# Design review: a nanobody against a Nitrospiraceae SmpA/OmlA lipoprotein

The surface that the nanobody covered lay where helices of the target met its β-strands. It offered aromatic side chains for packing, with acidic residues, glutamines and exposed backbone groups around them. The target was a lipoprotein SmpA/OmlA domain-containing protein from Nitrospiraceae, and the sequence used may represent one domain of it.

Target sequence: MDEFEAGIGQLTQDDLIRQFGYPQRLKKLPTGSEVWDYEFLAGNSRCVGYRVYFDENRRSQRWEPQGCRSDR

Starting nanobody (VHH): QVQLQESGGGLVQAGGSLRLSCAASGSSISDLGVGWYRQAPGKQREFVAISLSRGTNVAGSVKGRFTISRDNAKNTVYLQMNSLEPEDTAVYYCNVYLSSSSYWGQGTQVTVSA

Backbone model:
């Protein structure tokens, strides 16, 4: 299991920033919850993207694959 | 279980470059996240960059200037720091994540003069 994936379900928003840095994008869903898009770039132009969902206590709840954006 | 040794720090003029190294021993880093963090006097330690087995992330304040890379054969992670600014002055620490534990080096001083 990837180091980032292993942290989802345990780490809060503050923990994620401290350990992995800021996400590339944050957005607010109509429900008021936040969704964070992380992108991890490999040297060969490969990219691994994650969309991370949080519970009401700002703890990471789950992730799903997310396509990386080439320009932000 | 894992020992980390940072090196490559020093005094450099603004606009200059340094390459930091984080050599690990006691365990292979090929499947581990290795990151760089820095702490300036009177401030909290902040994230700089991380190399995961599948990719990297870099703090926005240093994006385009700093590049993280790894050499699994040498069990070492590098931070190439270009276009250095006085604000980059800090002690730079590397850290390895090992499941539920993290291991820190002793740090290397980087000082950027105007």
């Amino acid at each position: 299991m990837d180091e980032f994936e292993a942290g989802i379900g345990q780490l809060t928003q503050d923990d994620l920033i401290r350990q992995f840095g800021y996400p590339q994008r944050l957005k607010k869903l109509p429900t008021g919850s936040e969704v964070w898009d992380y992108e991890f770039l490999a040297g060969n132009s490969r990219c691994v993207g994650y969309r991370v969902y949080f519970d009401e206590n700002r703890r990471s709840q789950r992730w799903e694959p997310q396509g990386c954006r080439s320009d932000r | 279980q894992v020992q980390l040794q940072e090196s490559g720090g020093g005094l450099v003029q603004a606009g200059g470059s340094l390459r930091l190294s984080c050599a690990a021993s006691g365990s292979s880093i090929s499947d581990l996240g290795v990151g760089w963090y820095r702490q300036a006097p009177g401030k909290q330690r902040e994230f700089v960059a991380i190399s995961l087995s599948r990719g990297t992330n870099v703090a926005g304040s240093v994006k385009g200037r700093f590049t993280i890379s790894r050499d699994n054969a040498k069990n070492t992670v590098y931070l190439q720091m270009n276009s250095l600014e006085p604000e980059d002055t800090a002690v730079y620490y590397c850290n390895v994540y090992l499941s539920s534990s993290s291991y820190w080096g002793q740090g290397t001083q980087v000082t950027v003069s105007a």

All structures and outcomes described here were predicted computationally, and none was verified by experiment. Residues are numbered sequentially along each chain, not by an antibody scheme.

In the starting model, the binder's framework covered the end of a target helix. Its Y37 hydrogen-bonded to the backbone of target Q19, its F47 rested against target Q19, F20 and G21, and Y97 of CDR3 also leaned on Q19. In CDR2, I50 met target F20, L52 lay against target E3, F20 and F40, and T56 paired with the backbone of target L41. Binder N57 bonded to target F20, Y22 and Q24, while binder G33 and S53 bonded to target E3.

Each variant was made from, and compared with, the best design at that point, called the template. All changes were in the binder.

## CDR1 and CDR2 around target E3, F20 and F40

L32Y/N57H was predicted to diminish binding greatly. In the template, L32 of CDR1 only grazed target E3, whereas N57 of CDR2 hydrogen-bonded to target Q24 and the backbone of F20 and Y22, and packed against F40. The variant could not be placed reliably on the target. A histidine ring may have been unable to reproduce the bonding geometry of the asparagine amide, but its effect could not be separated from that of the tyrosine.

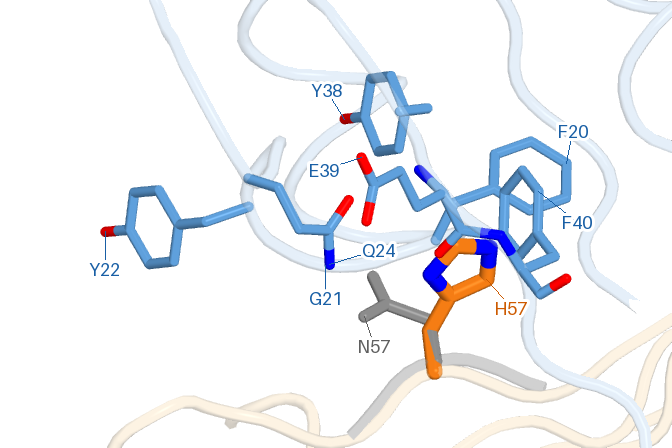
N57H is overlaid on the template's pose, with the old side chain in gray, the new one in orange and target residues, including F20, Y22, Q24 and F40, in blue. Dashes in these pictures mark polar contacts in a single prediction; the discussion ignores those that don't recur across predictions.

R54G, in CDR2, was strongly disfavored by the calculation. The arginine had made only glancing contact with target D2, F40, A42 and V48, yet without it no dependable complex emerged. Such light contacts hardly explained so large a loss. Glycine may have loosened the loop as well as uncovering this patch.

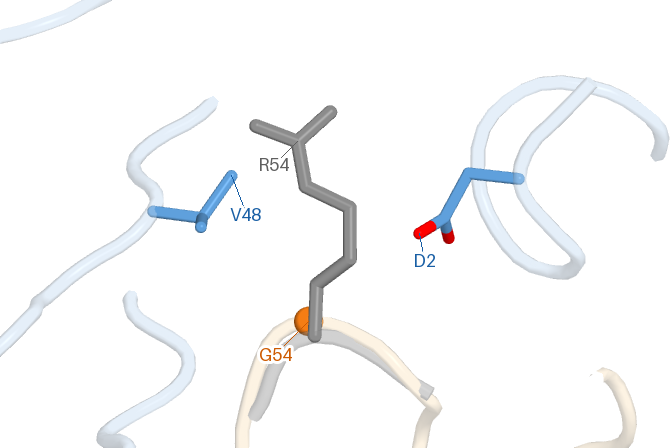
R54G is shown near target D2 and V48, with the variant superimposed on the template's pose.

The CDR1 change G33R was expected to hurt badly. The glycine backbone had hydrogen-bonded to target E3, and the arginine variant had no well-defined binding mode. Although arginine could in principle pair with a glutamate, there was probably too little room for it where the backbone came so close to the target.

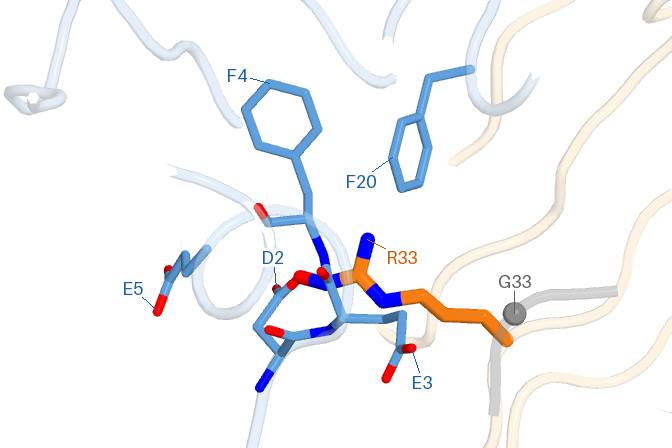
G33R is shown with target D2, E3, F4, E5 and F20.

With L52Y in CDR2, the design underperformed in silico by a wide margin. Leucine had fitted against target E3, F20 and F40, but with tyrosine the binder's placement became uncertain. A rigid ring with a polar hydroxyl probably suited the space beside these phenylalanines less well than an aliphatic chain did.

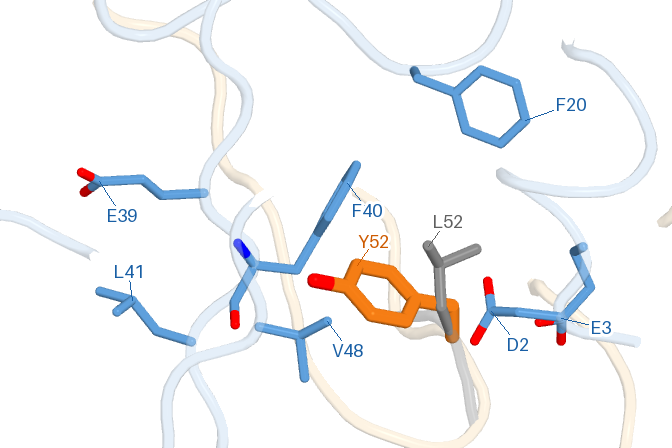
L52Y is laid onto the template's pose among target residues including E3, F20, F40 and L41.

A sharp reduction in affinity was expected from N57V. Valine has no side-chain donor or acceptor to replace the asparagine's bonds to target Q24 and the backbone of F20 and Y22, and no convincing complex was obtained. This suggested that hydrophobic contact with target F40 was not enough at this position.

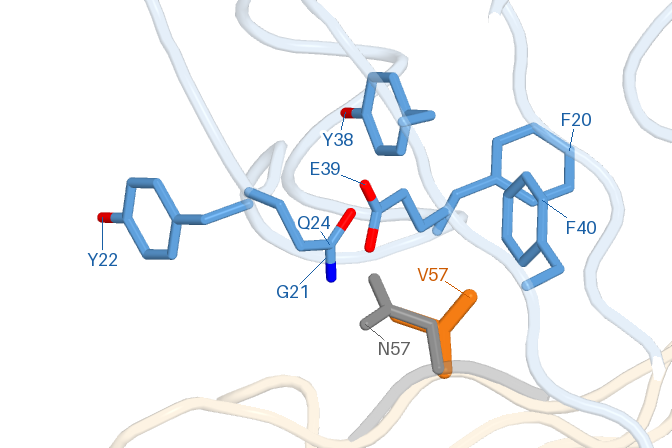
N57V is superimposed on the template's pose beside target F20, Y22, Q24 and F40.

## CDR2 on the target's strands, and CDR3 beside Q19

R54I/Y97K was predicted to boost binding, and it became the template. Where arginine had only skimmed the surface, I54 of CDR2 packed against target D2, F40, V48 and Y50. In CDR3, K97 rested on target Q19, as the tyrosine had. A compact hydrophobic side chain on a largely nonpolar patch offered a plausible explanation, although the gain belonged to the pair and neither change was tested alone.

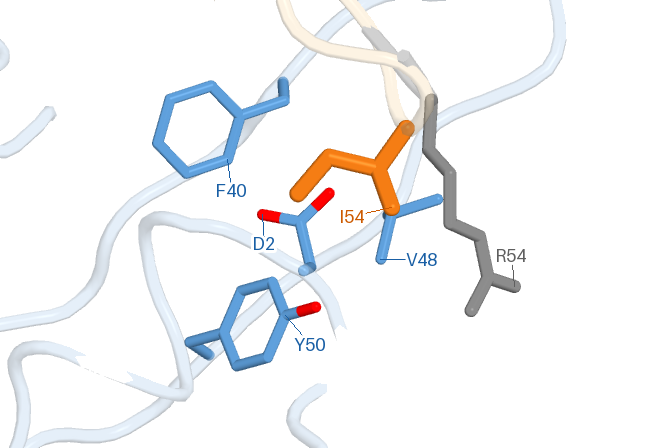
R54I is shown with target D2, F40, V48 and Y50.

The calculation heavily disfavored L52V. Leucine in the new template contacted target F20 and F40, whereas valine touched D2 and F40 and no longer packed on F20. The backbone of binder S53 gained a hydrogen bond to target D2, which did not make up the difference. Valine was probably too short to bridge the aromatic rings of the helix and the strand.

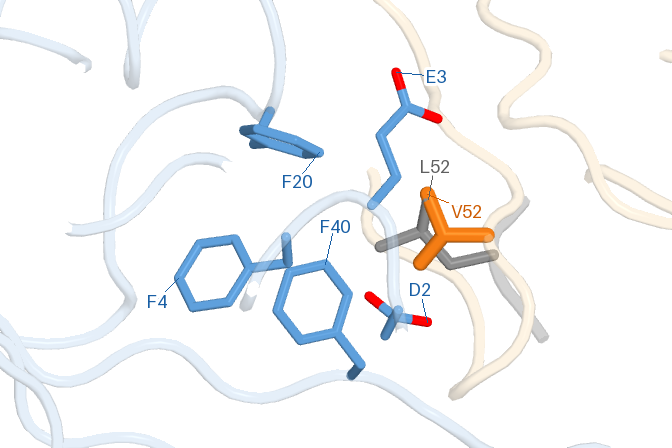
L52V is shown among target D2, E3, F4, F20 and F40.

N57S was expected to reduce affinity severely. The asparagine's network with target F20, Y22 and Q24 gave way to a model in which the binder had no settled position. Serine can form hydrogen bonds, but its short side chain probably could not span the same partners.

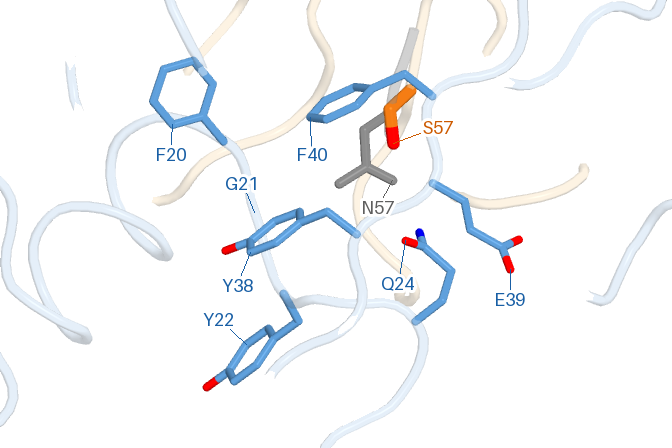
N57S is placed on the template's pose near target F20, Y22, Q24 and F40.

L52M/N57R performed about the same as the template in silico and was not carried forward. M52 kept the packing on target F20 and F40 and also reached F4. R57 preserved the bonds to target Q24 and the backbone of F20 and Y22, bonded to the backbone of E39 as well, and lay along Y38, E39 and F40. Meanwhile, binder I54 lost its packing on target V48.

Both flexible side chains seemed able to take over the original roles, with the arginine's guanidinium supplying hydrogen-bond donors. The added contacts brought no net benefit, perhaps because of the loss at V48 or the cost of ordering longer side chains.

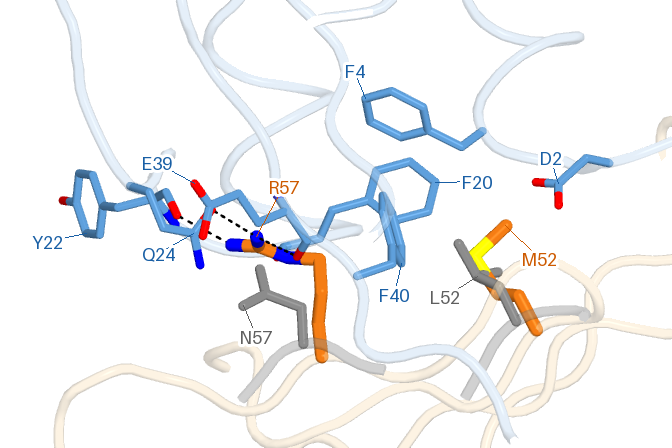
N57R and L52M are shown with target residues including F4, F20, Y22, Q24, E39 and F40.

For N57F, the prediction was greatly diminished binding. Phenylalanine might have stacked with target F40, but it had no polar group to offer Q24 or the backbone of F20 and Y22, and the complex was poorly defined. Its ring would probably have covered those groups while leaving them without partners.

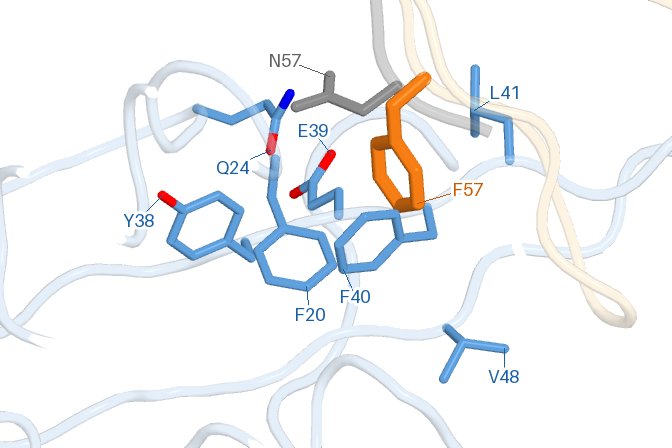
N57F is overlaid on the template's pose near target F20, Q24, Y38 and F40.

N57E markedly underperformed the template in silico. No reliable interface replaced the one that asparagine had formed with target F20, Y22 and Q24. A charged glutamate side chain accepts hydrogen bonds but cannot donate them, so it was probably mismatched with backbone carbonyls that asparagine or arginine could satisfy.

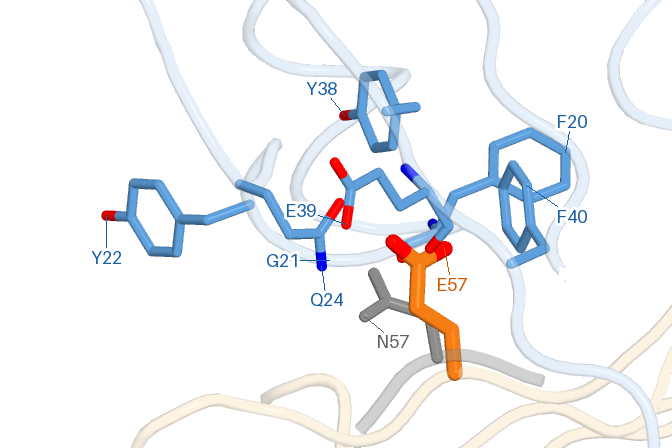
N57E is laid onto the template's pose with target F20, Y22, Q24, E39 and F40.

I54G was expected to hurt. The isoleucine's packing against target D2, F40, V48 and Y50 dwindled to faint contact with F40, A42 and V48. Because binder K97 stayed in place, this variant isolated a contribution from the isoleucine, at least relative to glycine. Together with R54G, it suggested that a side chain here helped to cover the patch or to steady the loop.

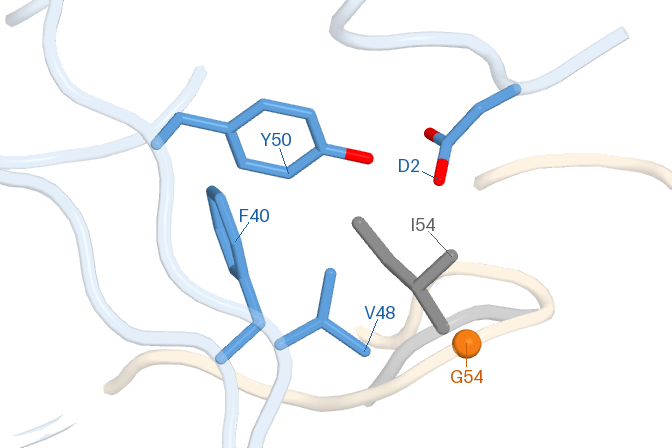
I54G is shown against target D2, F40, V48 and Y50.

## The rim near target E3 and the CDR2 turn beside F40

The CDR1 change L32K was favored by the calculation and joined R54I/Y97K in the template. Lysine, like leucine before it, only brushed target E3, and binder K97 lost its packing on target Q19, so the contacts did not explain the gain. A positive charge near the acidic D2 and E3 of the target may have provided longer-range attraction, but no salt bridge was seen.

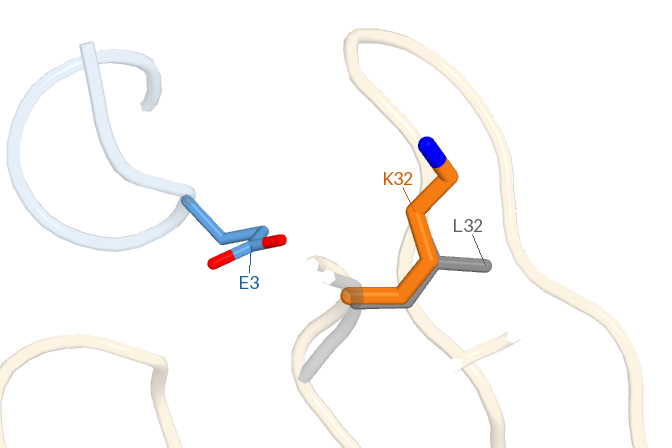
L32K is shown beside target E3.

G55R, in CDR2, was predicted to diminish binding drastically. The glycine had sat lightly against target F40, L41 and A42, next to the backbone pairing between binder T56 and target L41. With arginine, no trustworthy placement was found. The turn may have needed a backbone conformation that glycine adopts easily, or it may have lacked room for a large side chain.

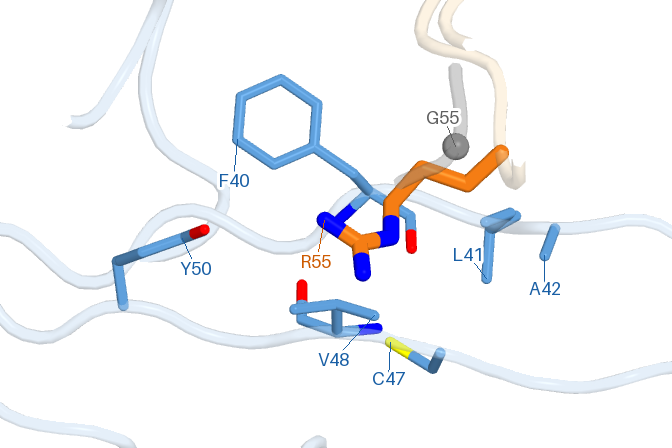
G55R is superimposed on the template's pose near target F40, L41, A42, V48 and Y50.

The calculation strongly disfavored N57D. Aspartate is almost the same size and shape as the asparagine that bonded to target F20, Y22 and Q24, yet the binder no longer docked in a definite way. Since the change replaced the amide NH2 with a charged oxygen, it was the clearest sign that this site probably called for a donor and tolerated negative charge poorly.

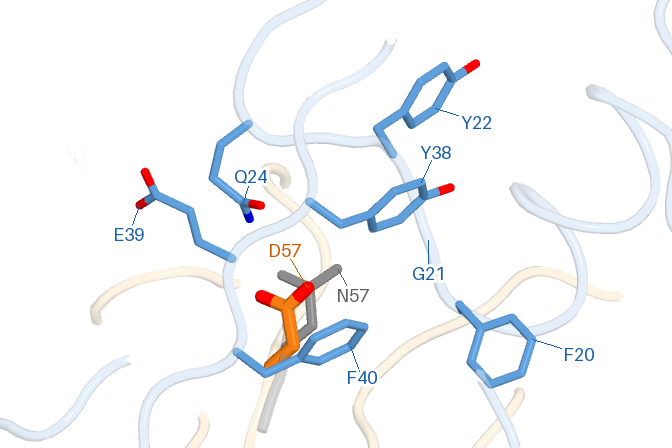
N57D is placed on the template's pose beside target F20, Y22, Q24 and F40.

## CDR1 and CDR3 against the target's helices

G33S/K97Y was expected to reduce affinity substantially. In CDR1, S33 packed against target E3 but lacked the backbone hydrogen bond that glycine had made to it. In CDR3, the restored Y97 packed on target E3 and Q19, where lysine had made only marginal contact with E3, Q19 and F20. Crowding at position 33 would have been consistent with G33R, but the removal of a positive charge near E3 could also have mattered, and neither change could be blamed alone.

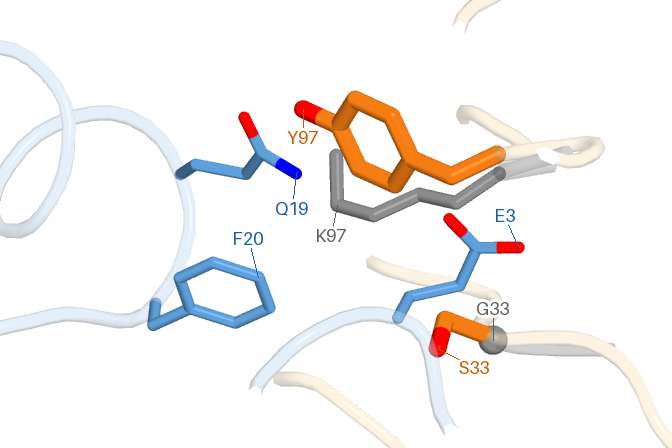
K97Y and G33S are shown with target E3, Q19 and F20.

L98P, in CDR3, outperformed the template in silico by a wide margin and was kept. Leucine had made no consistent contact with the target, whereas proline packed against target E3, A6, G7 and F20. Binder K97 regained its packing on target Q19. The backbone and side chain of binder S53 bonded to target E3 again, as in the starting model, while the bond from binder G33 to E3 was lost.

Proline's compact ring probably suited the shallow helical surface formed by the small A6 and G7, and its restricted backbone may have helped to hold CDR3 there. The result also suggested that the G33 hydrogen bond was dispensable when E3 was engaged in other ways.

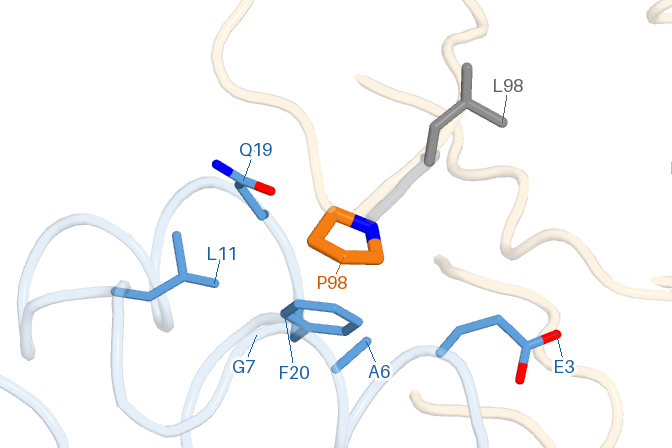
L98P is shown with target E3, A6, G7, L11, Q19 and F20, with the previous binder laid onto the new pose.

## The whole interface

The best design carried L32K/R54I/Y97K/L98P. It was strongly favored over the starting nanobody by the calculation, and its interface was predicted with confidence.

Final sequence: QVQLQESGGGLVQAGGSLRLSCAASGSSISDKGVGWYRQAPGKQREFVAISLSIGTNVAGSVKGRFTISRDNAKNTVYLQMNSLEPEDTAVYYCNVKPSSSSYWGQGTQVTVSA

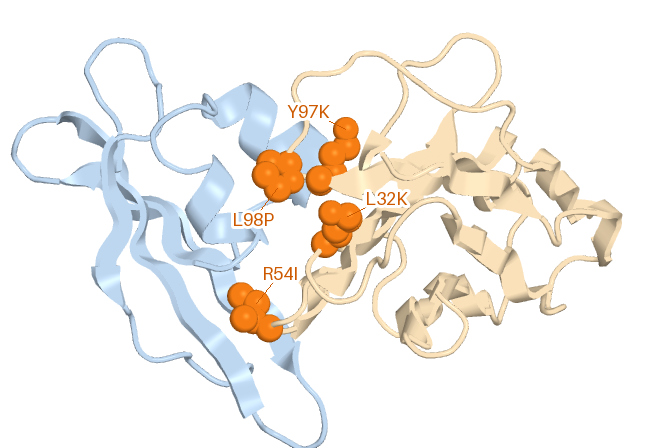
The final complex is shown with the target in pale blue, the binder in pale orange and the side chains that differ from the start as orange spheres.

The predictions favored a binder centered on target F20 and F40, with CDR2 carrying much of the interface. Binder position 52 was best served by an aliphatic side chain long enough to reach both rings, and position 54 by a hydrophobic one, such as isoleucine, over target F40, V48 and Y50. Position 57 called for hydrogen-bond donors able to reach target Q24 and the backbone of F20 and Y22. Asparagine met that need, and arginine was tolerated in combination with M52.

Around this core, the calculation favored proline at binder position 98, against target A6 and G7, and lysine at position 32, near target E3. Binder K97 was retained without its own contribution being isolated. The binder's Y37, F47, I50, S53 and T56 also made contacts in the final model, as did S99 through a backbone bond to target Q19, but none of these was varied.

The predictions argued against glycine at binder position 54, valine or tyrosine at 52, and acidic, nonpolar or very short side chains at 57. They also favored keeping the glycines at 33 and 55, where arginine was strongly disfavored and the binder's backbone appeared to need a close approach to the target.